Sequential substitutions in an antibody Fv against a Bacteroidales lipoyl-binding domain

The target was a lipoyl-binding domain-containing protein from Bacteroidales, possibly one domain of a longer chain.

Target sequence: MSNTKYEKLQIDGVEYKTTFTSKWINRKKWEEPNLNLIESHIPGTILNINVKEGQEVEADDVLLTLQAMKMNNKITAPFSAKIKKIYVKAGDQIAKDTLMIELEE

Starting antibody, heavy and light variable domains, each numbered sequentially from its first residue: VH: QVQLVQSGGEVKKPGASVKVSCKASGYPIDQLTLSWVRQAPGQGLEWMGWIYGFLGMKKYAQKVQGRVSMTIDTHTSTANMELRSLRSDDTAVYYCAKIGGKPDDNPKDRYRSVWGQGTTVTVSS VL: DVVMTQSPLSLPVTLGQPASISCRSSQSVQSSSGINYLSWFQQRPGQSPRRLIYKASNRISGVPDRFSGSGSGTDFTLKISRVEAEDVGVYYCMQSKGPTYTFGGGTKVEIK

Modelled complex:
Amino acid sequence: MSNTKYEKLQIDGVEYKTTFTSKWINRKKWEEPNLNLIESHIPGTILNINVKEGQEVEADDVLLTLQAMKMNNKITAPFSAKIKKIYVKAGDQIAKDTLMIELEE
Amino acid sequence: QVQLVQSGGEVKKPGASVKVSCKASGYPIDQLTLSWVRQAPGQGLEWMGWIYGFLGMKKYAQKVQGRVSMTIDTHTSTANMELRSLRSDDTAVYYCAKIGGKPDDNPKDRYRSVWGQGTTVTVSS
Amino acid sequence: DVVMTQSPLSLPVTLGQPASISCRSSQSVQSSSGINYLSWFQQRPGQSPRRLIYKASNRISGVPDRFSGSGSGTDFTLKISRVEAEDVGVYYCMQSKGPTYTFGGGTKVEIK
């Protein structure tokens, strides 16, 4: 009996067990997140954007300020990269898991 | 100013796990990118990975991928590094470090690194 | 992925004389805008490391001006113009281009 899981399906159902079963089972290995996607894991309001598309940033450069939980949180680059695209602007109210900035090499 | 204070040394057997803690003060820990670096006796520095808690982002060095977990507890202002399935060659001093500046630091001080005092982990039978 | 190679491994120096430490990377650590993501660290005996130089050539505030860094791309040098007793220790280069950091193997500086 194959034990098939999707990330969204975590169970069970007979009809859902069969898609790429061997490949799906091997997905138990840790999947590395895409580090180029700067997402907010909490909702908040964008107060300002400190960077422009095409700009090179390095670890700890401030990218933007997010007001959340009554605090002004400075969001920094975790590593050196170039700003590929900015998806938010000052004044935006964003939900949890909103993509804010995309990085590239 | 940021200060990092680490948990005390530990002796472990092969196959066990160890958790090394690093308490930050002077800045919100989840808004820093914190690295873990180890140094085996008589050897050089080996980067193990970093964690940026506010965004839930982390990167592990390939050599320890699959055996290491890095987490941040913002309530206690503590970073934790857990290394599982210990081997004798995991014997080392383990450092937590802020290798970049914090936001809003003086530009000339921005890149000053901050290191914990180190935690000695000994893996022996 | 990126390998950092330092030479020499051991560098005995007469007090007051210059010292030079080489660091070579297997891949360029220079960004498209010309920034070299290369740092130099010092570890004195029994102490945690500290950064001396960032971006190849910039001294951290409080680092004596006898320390200088130079180089670009894959080849970098740390120089101490006149070695003092307090400079004894191990020196490491580190690359930080992108999300993975790599230290060199270290160069032990000692007074002969």

All structures and rankings reported here came from computational prediction; no binding was measured in an assay.

The first mutant carried phenylalanine in place of Tyr52 in CDR-H2 of the heavy chain. It ranked about level with the parent sequence, so Tyr52 stayed; only a mutant that ranked better became the new parent. The tyrosine side chain had hydrogen-bonded to target Thr76, at both its backbone and its side chain. Phenylalanine cannot form those bonds and lay against target Pro78 instead, a nonpolar contact that may have made up for the loss.

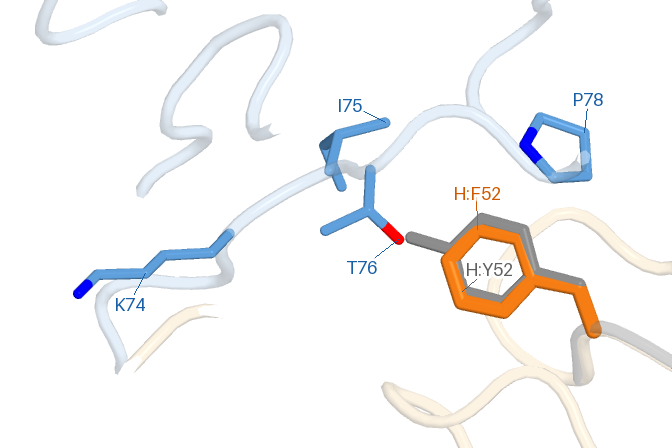
Heavy-chain phenylalanine in place of Tyr52, with the old side chain in gray, the new one in orange and target residues Lys74, Ile75, Thr76 and Pro78 in blue. Each close-up shows one of several predicted models, with close polar atoms joined by dashes; only those that persist from model to model count as bonds in the text.

The second mutant combined three light-chain substitutions: glutamate in place of Ile35 in CDR-L1, and tyrosine in place of Gly98 and serine in place of Pro99 in CDR-L3. It ranked worse, and the parent was kept. Ile35 had only grazed target Glu56, and glutamate made no steady contact. The backbone hydrogen bond from position 98 to target Ser80 disappeared, and position 99 kept target Phe79 but lost Leu35. An added acid near Glu56 may have been unfavorable, but the three changes cannot be separated.

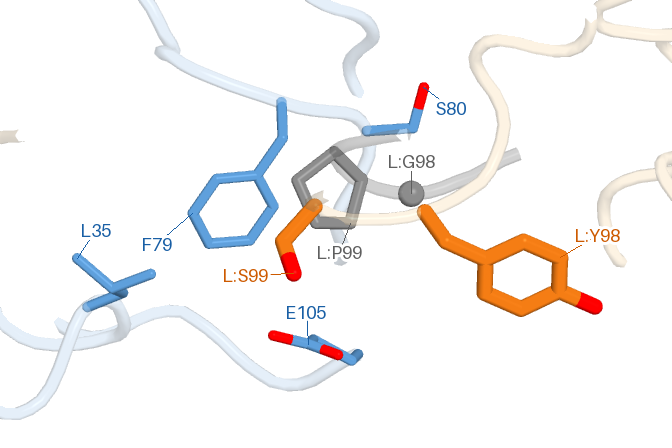
Light-chain serine in place of Pro99 and tyrosine in place of Gly98, with target residues Leu35, Phe79, Ser80 and Glu105.

Next came arginine in place of heavy Trp50 in CDR-H2, aspartate in place of heavy Gly101 in CDR-H3, and asparagine in place of light Ser33 in CDR-L1. Together they were predicted to be severely damaging, and none was retained. In the parent, Trp50 covered target Leu35, Pro78 and Phe79, the backbone of Gly101 hydrogen-bonded to target Asp60, and Ser33 hydrogen-bonded to target Glu56. The mutant complex was not modelled with enough confidence to read any replacement contacts. Putting a charged side chain where a large aromatic one had met a nonpolar patch is a plausible contributor, though the trio does not show which substitution mattered most.

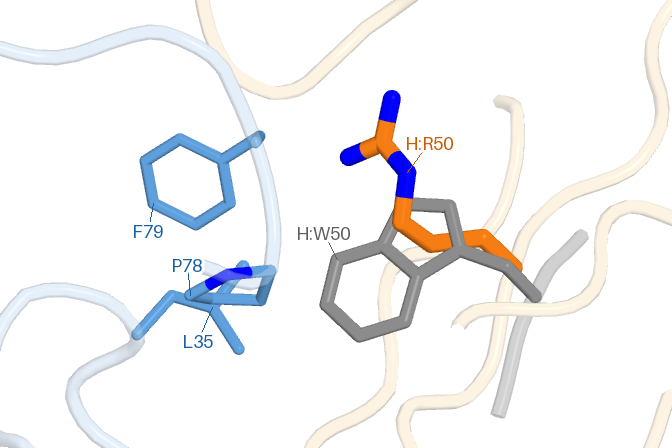
Heavy-chain arginine in place of Trp50, with target residues Leu35, Pro78 and Phe79.

A single substitution followed, arginine in place of heavy Thr33 in CDR-H1. This mutant outperformed the parent in silico and became the new parent sequence. Thr33 had made only marginal contact with target Asp60 and Pro78. Arginine formed a salt bridge with Asp60, hydrogen-bonded to the backbone of Pro78 and packed against that proline. The likely reason for the predicted gain is a positive charge placed beside an acid that the threonine had left unpaired.

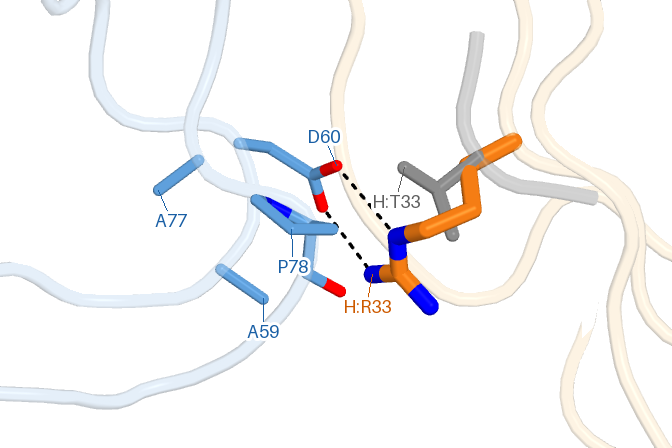
Heavy-chain arginine in place of Thr33, with target residues Ala59, Asp60, Ala77 and Pro78.

With Arg33 in place, the next mutant had three heavy-chain substitutions: tyrosine in place of Phe54 and serine in place of Lys59, both in CDR-H2, and asparagine in place of Tyr111 in CDR-H3. It ranked far worse and was dropped. Tyr54 kept the packing of Phe54 on target Ile42, Asn73 and Ile75. Ser59, however, scarcely reached target Leu35, which Lys59 had packed against, and Asn111 lost the hydrogen bond from Tyr111 to target Glu58. Elsewhere, heavy Asp104 lost its salt bridge with target Lys74. The shorter side chains at 59 and 111 may explain part of the large predicted loss, but their shares are unknown.

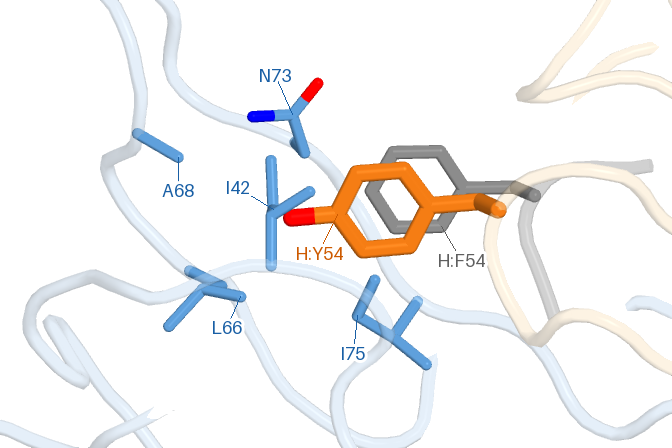
Heavy-chain tyrosine in place of Phe54, with target residues Ile42, Leu66, Ala68, Asn73 and Ile75.

Lysine in place of heavy Leu55 and asparagine in place of heavy Gly56, both in CDR-H2, were then combined with arginine in place of light Tyr101 in CDR-L3. The set was predicted to be tolerated, with no clear change in rank, and the parent stood. Leu55 had packed on target Ile38 and Pro78, and its backbone had hydrogen-bonded to His41. Lys55 instead packed on Glu39 and His41, hydrogen-bonded to the backbone of Ser40 and formed a salt bridge with Asp97. Positions 56 and 101 had touched the target only lightly. New charged contacts may have offset the lost nonpolar ones.

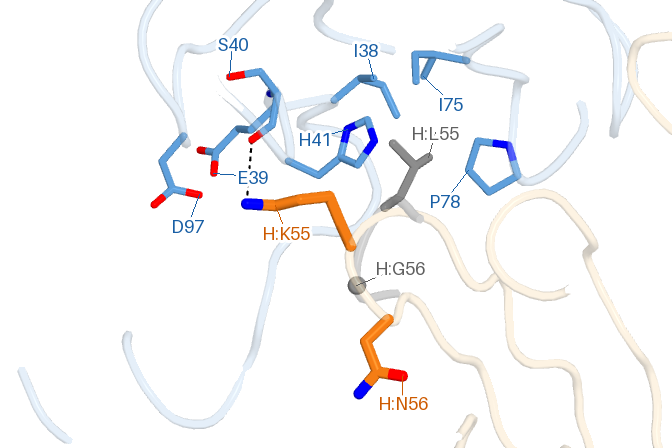
Heavy-chain lysine in place of Leu55 and asparagine in place of Gly56, with target residues Ile38, Glu39, Ser40, His41, Ile75, Pro78 and Asp97.

The next substitution was serine in place of heavy Gly100 in CDR-H3. Its rank was essentially unchanged, and Gly100 was kept. Serine packed on target Ala59 and Asp60, where glycine had made only slight contact with Asp60. The neighboring Gly101, though, lost its backbone hydrogen bond to Asp60. The local gain and loss may simply have balanced.

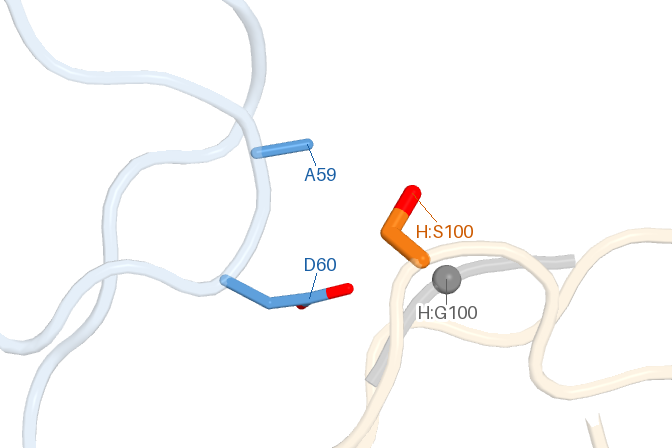
Heavy-chain serine in place of Gly100, with target residues Ala59 and Asp60.

Another heavy-chain triple introduced isoleucine in place of Phe54 and glutamate in place of Gly56 in CDR-H2, with arginine in place of Tyr111 in CDR-H3. This mutant ranked better, and all three substitutions were carried forward with Arg33. Ile54 kept packing on target Asn73 and Ile75 but gave up Ile42, while Glu56 packed on His41. Arg111 replaced a hydrogen bond to Glu58 with salt bridges to Glu58 and Asp61, plus a hydrogen bond to the backbone of Ala59. The salt bridge from Asp104 to target Lys74 was lost. Pairing a basic side chain with two acids is a likely source of the advantage, although the triple does not prove it.

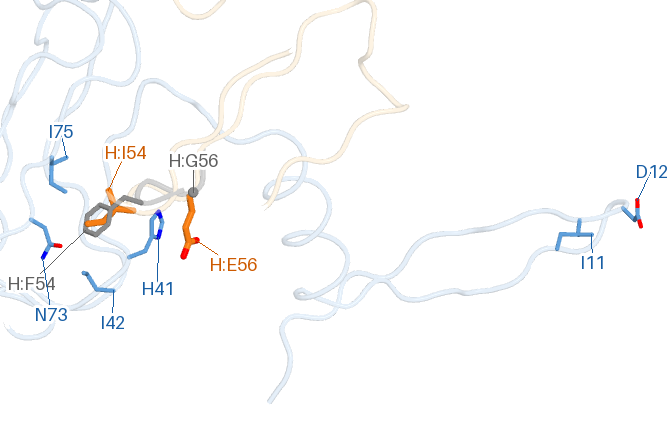
Heavy-chain isoleucine in place of Phe54 and glutamate in place of Gly56, with target residues Ile11, Asp12, His41, Ile42, Asn73 and Ile75.

On the new parent, leucine was placed at light Ile35 in CDR-L1. The mutant neither gained nor lost appreciably in the ranking, and isoleucine remained. Both side chains packed on target Glu56, as might be expected of two nonpolar residues of nearly equal size.

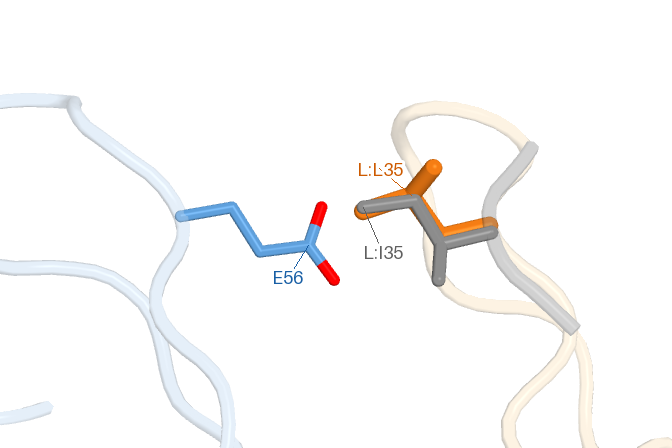
Light-chain leucine in place of Ile35, with target residue Glu56.

Asparagine in place of heavy Asp30 in CDR-H1 was likewise predicted to be neutral, leaving the parent as it was. Neither residue made a steady contact with the target, so removing this negative charge probably had little to act on.

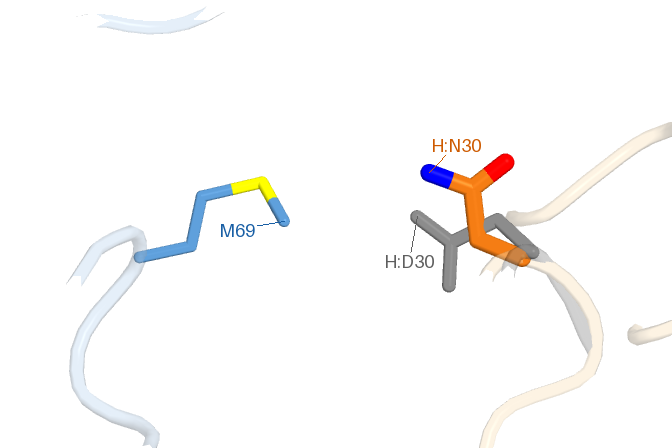
Heavy-chain asparagine in place of Asp30, with target residue Met69.

Asparagine in place of heavy Lys98 in CDR-H3 came next. It underperformed the parent in silico, and Lys98 was restored. The lysine had formed a salt bridge with target Asp60; asparagine, which has no charge, only skimmed that residue. The modelled pose also shifted, and contacts from heavy Gln31, Tyr52 and Pro103 to target Asn73, Thr76 and Lys74 were lost. The missing charge pair is the simplest explanation, even with Arg33 still present nearby.

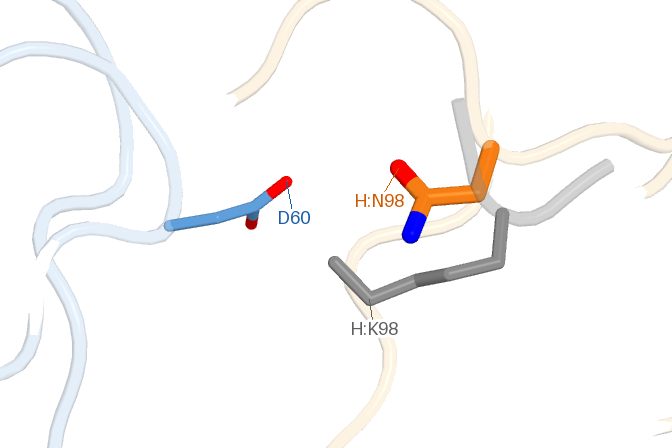
Heavy-chain asparagine in place of Lys98, with target residue Asp60.

Leucine in place of heavy Glu56 in CDR-H2 tested one of the residues acquired in the earlier triple. The mutant matched the parent in rank, and glutamate was kept. Leucine packed on target His41 just as glutamate had, which suggests that the negative charge was not essential here.

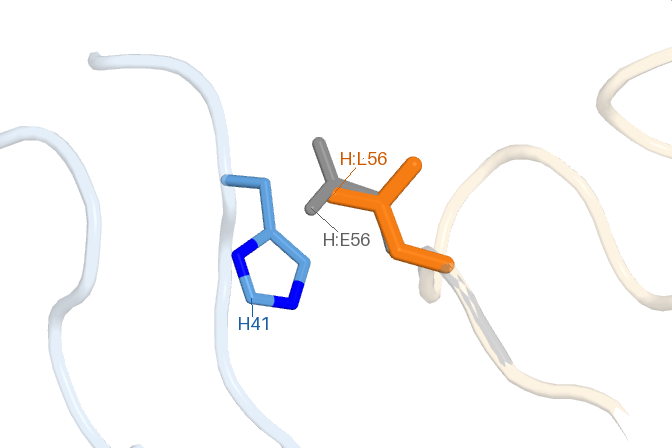
Heavy-chain leucine in place of Glu56, with target residue His41.

In CDR-L1, threonine in place of light Ser32 also made no real difference to the ranking, and serine stayed. Ser32 had hydrogen-bonded to target Lys82, whereas threonine made only faint contact with Lys82 and Glu105. That hydrogen bond may therefore have contributed little.

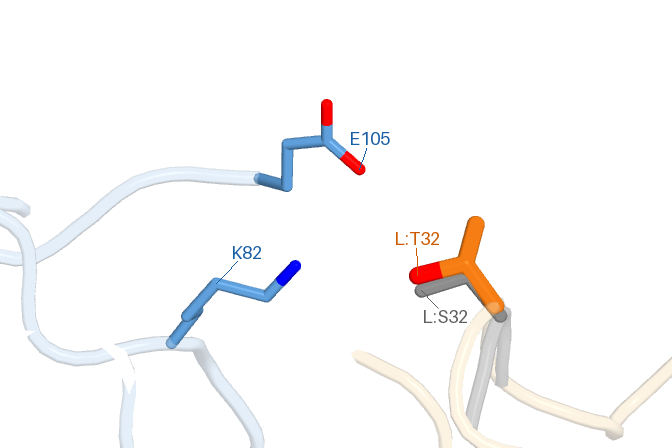
Light-chain threonine in place of Ser32, with target residues Lys82 and Glu105.

Lysine in place of heavy Arg111 in CDR-H3 was predicted to be tolerated, with the parent again unchanged. Lysine preserved the packing on target Glu58 and the salt bridges with Glu58 and Asp61, losing only the hydrogen bond to the backbone of Ala59. Positive charge seems to have mattered more than the particular basic side chain.

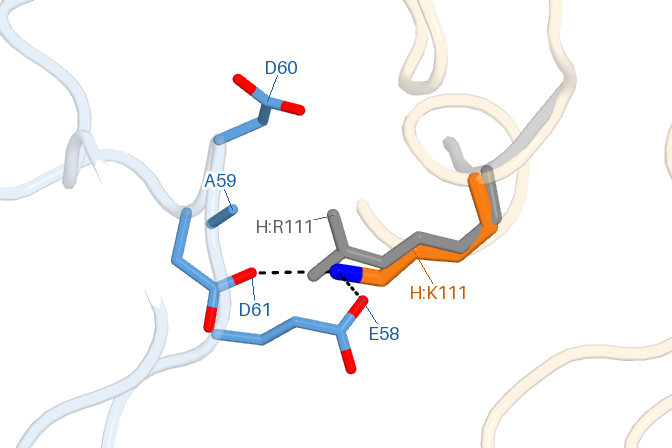
Heavy-chain lysine in place of Arg111, with target residues Glu58, Ala59, Asp60 and Asp61.

Glutamine in place of heavy Glu56 returned to CDR-H2. It too ranked on a par with the parent, which was retained. Glutamine kept the packing on target His41 without the charge, in line with the result for leucine at this position.

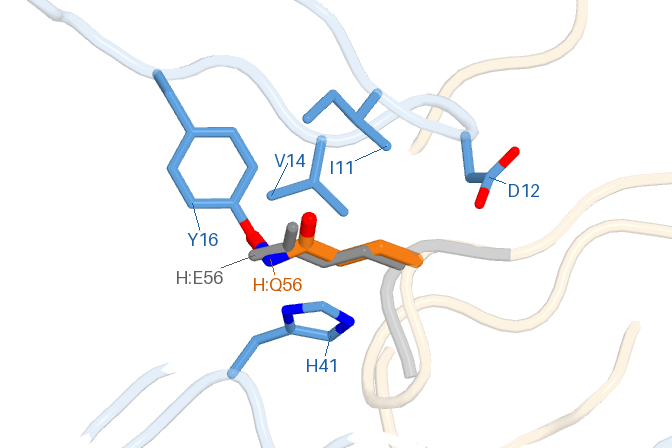
Heavy-chain glutamine in place of Glu56, with target residues Ile11, Asp12, Val14, Tyr16 and His41.

The last substitution was arginine in place of heavy Gly100 in CDR-H3. It brought no clear predicted gain or loss, so glycine stayed. Arg100 packed on target Glu58 and Asp60, formed salt bridges with Glu58 and Asp61, and hydrogen-bonded to the backbone of Ala59. At the same time Arg111 lost its packing on Glu58, its salt bridge with Asp61 and its bond to Ala59. The new arginine probably took over existing interactions more than it added to them.

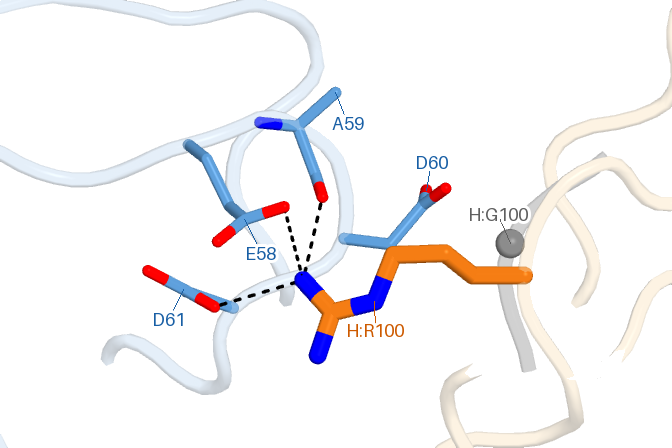
Heavy-chain arginine in place of Gly100, with target residues Glu58, Ala59, Asp60 and Asp61.

The best design overall was thus the parent set by the second triple that included position 54. It differed from the starting antibody by four heavy-chain substitutions, Arg33, Ile54, Glu56 and Arg111, with the light chain unchanged, and it ranked far better than the start in the predictions.

Final sequence, heavy and light variable domains: VH: QVQLVQSGGEVKKPGASVKVSCKASGYPIDQLRLSWVRQAPGQGLEWMGWIYGILEMKKYAQKVQGRVSMTIDTHTSTANMELRSLRSDDTAVYYCAKIGGKPDDNPKDRRRSVWGQGTTVTVSS VL: DVVMTQSPLSLPVTLGQPASISCRSSQSVQSSSGINYLSWFQQRPGQSPRRLIYKASNRISGVPDRFSGSGSGTDFTLKISRVEAEDVGVYYCMQSKGPTYTFGGGTKVEIK

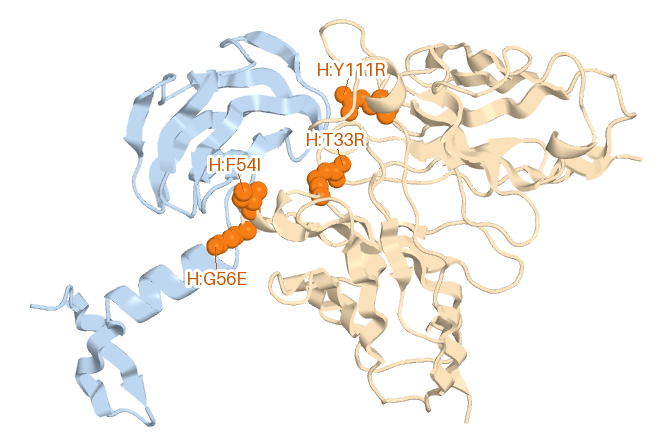
The whole final complex, with the target in pale blue, the binder in pale orange and the side chains that differ from the start as orange spheres.

For this target, the predictions favor basic heavy-chain residues facing the acidic stretch of Glu58, Asp60 and Asp61. The evidence is clearest for Arg33 and Lys98, each tested alone against Asp60. At position 111, arginine and lysine ranked alike; asparagine there appeared only in a poorly ranked triple. A further arginine at position 100 added nothing clear once Arg111 was present.

Beside the acids lies a less polar surface formed by Leu35, Ile38, Ile75, Pro78 and Phe79, which CDR-H2 covered. An aromatic residue at heavy 50 and a nonpolar one at heavy 54 suit it, though both positions were changed only in combinations. Heavy 52 accepted either tyrosine or phenylalanine, and heavy 55 accepted lysine alongside two other changes. Heavy 56 needed no particular charge: glutamate, glutamine and leucine ranked alike.

On the light chain, Ser31, Ser33 and Tyr37 hydrogen-bonded to Glu56, Lys55 formed a salt bridge with Glu58, and the backbones of Ser96 and Gly98 bonded to Ser80. These are sensible contacts to preserve, but their individual value was not established. Position 35 accepted isoleucine or leucine.

The main thing to avoid is removing a positive charge that pairs with Asp60. More tentatively, the combined mutants advise against a charged residue in place of heavy Trp50 and against new acids near the target's own, at heavy 101 or light 35.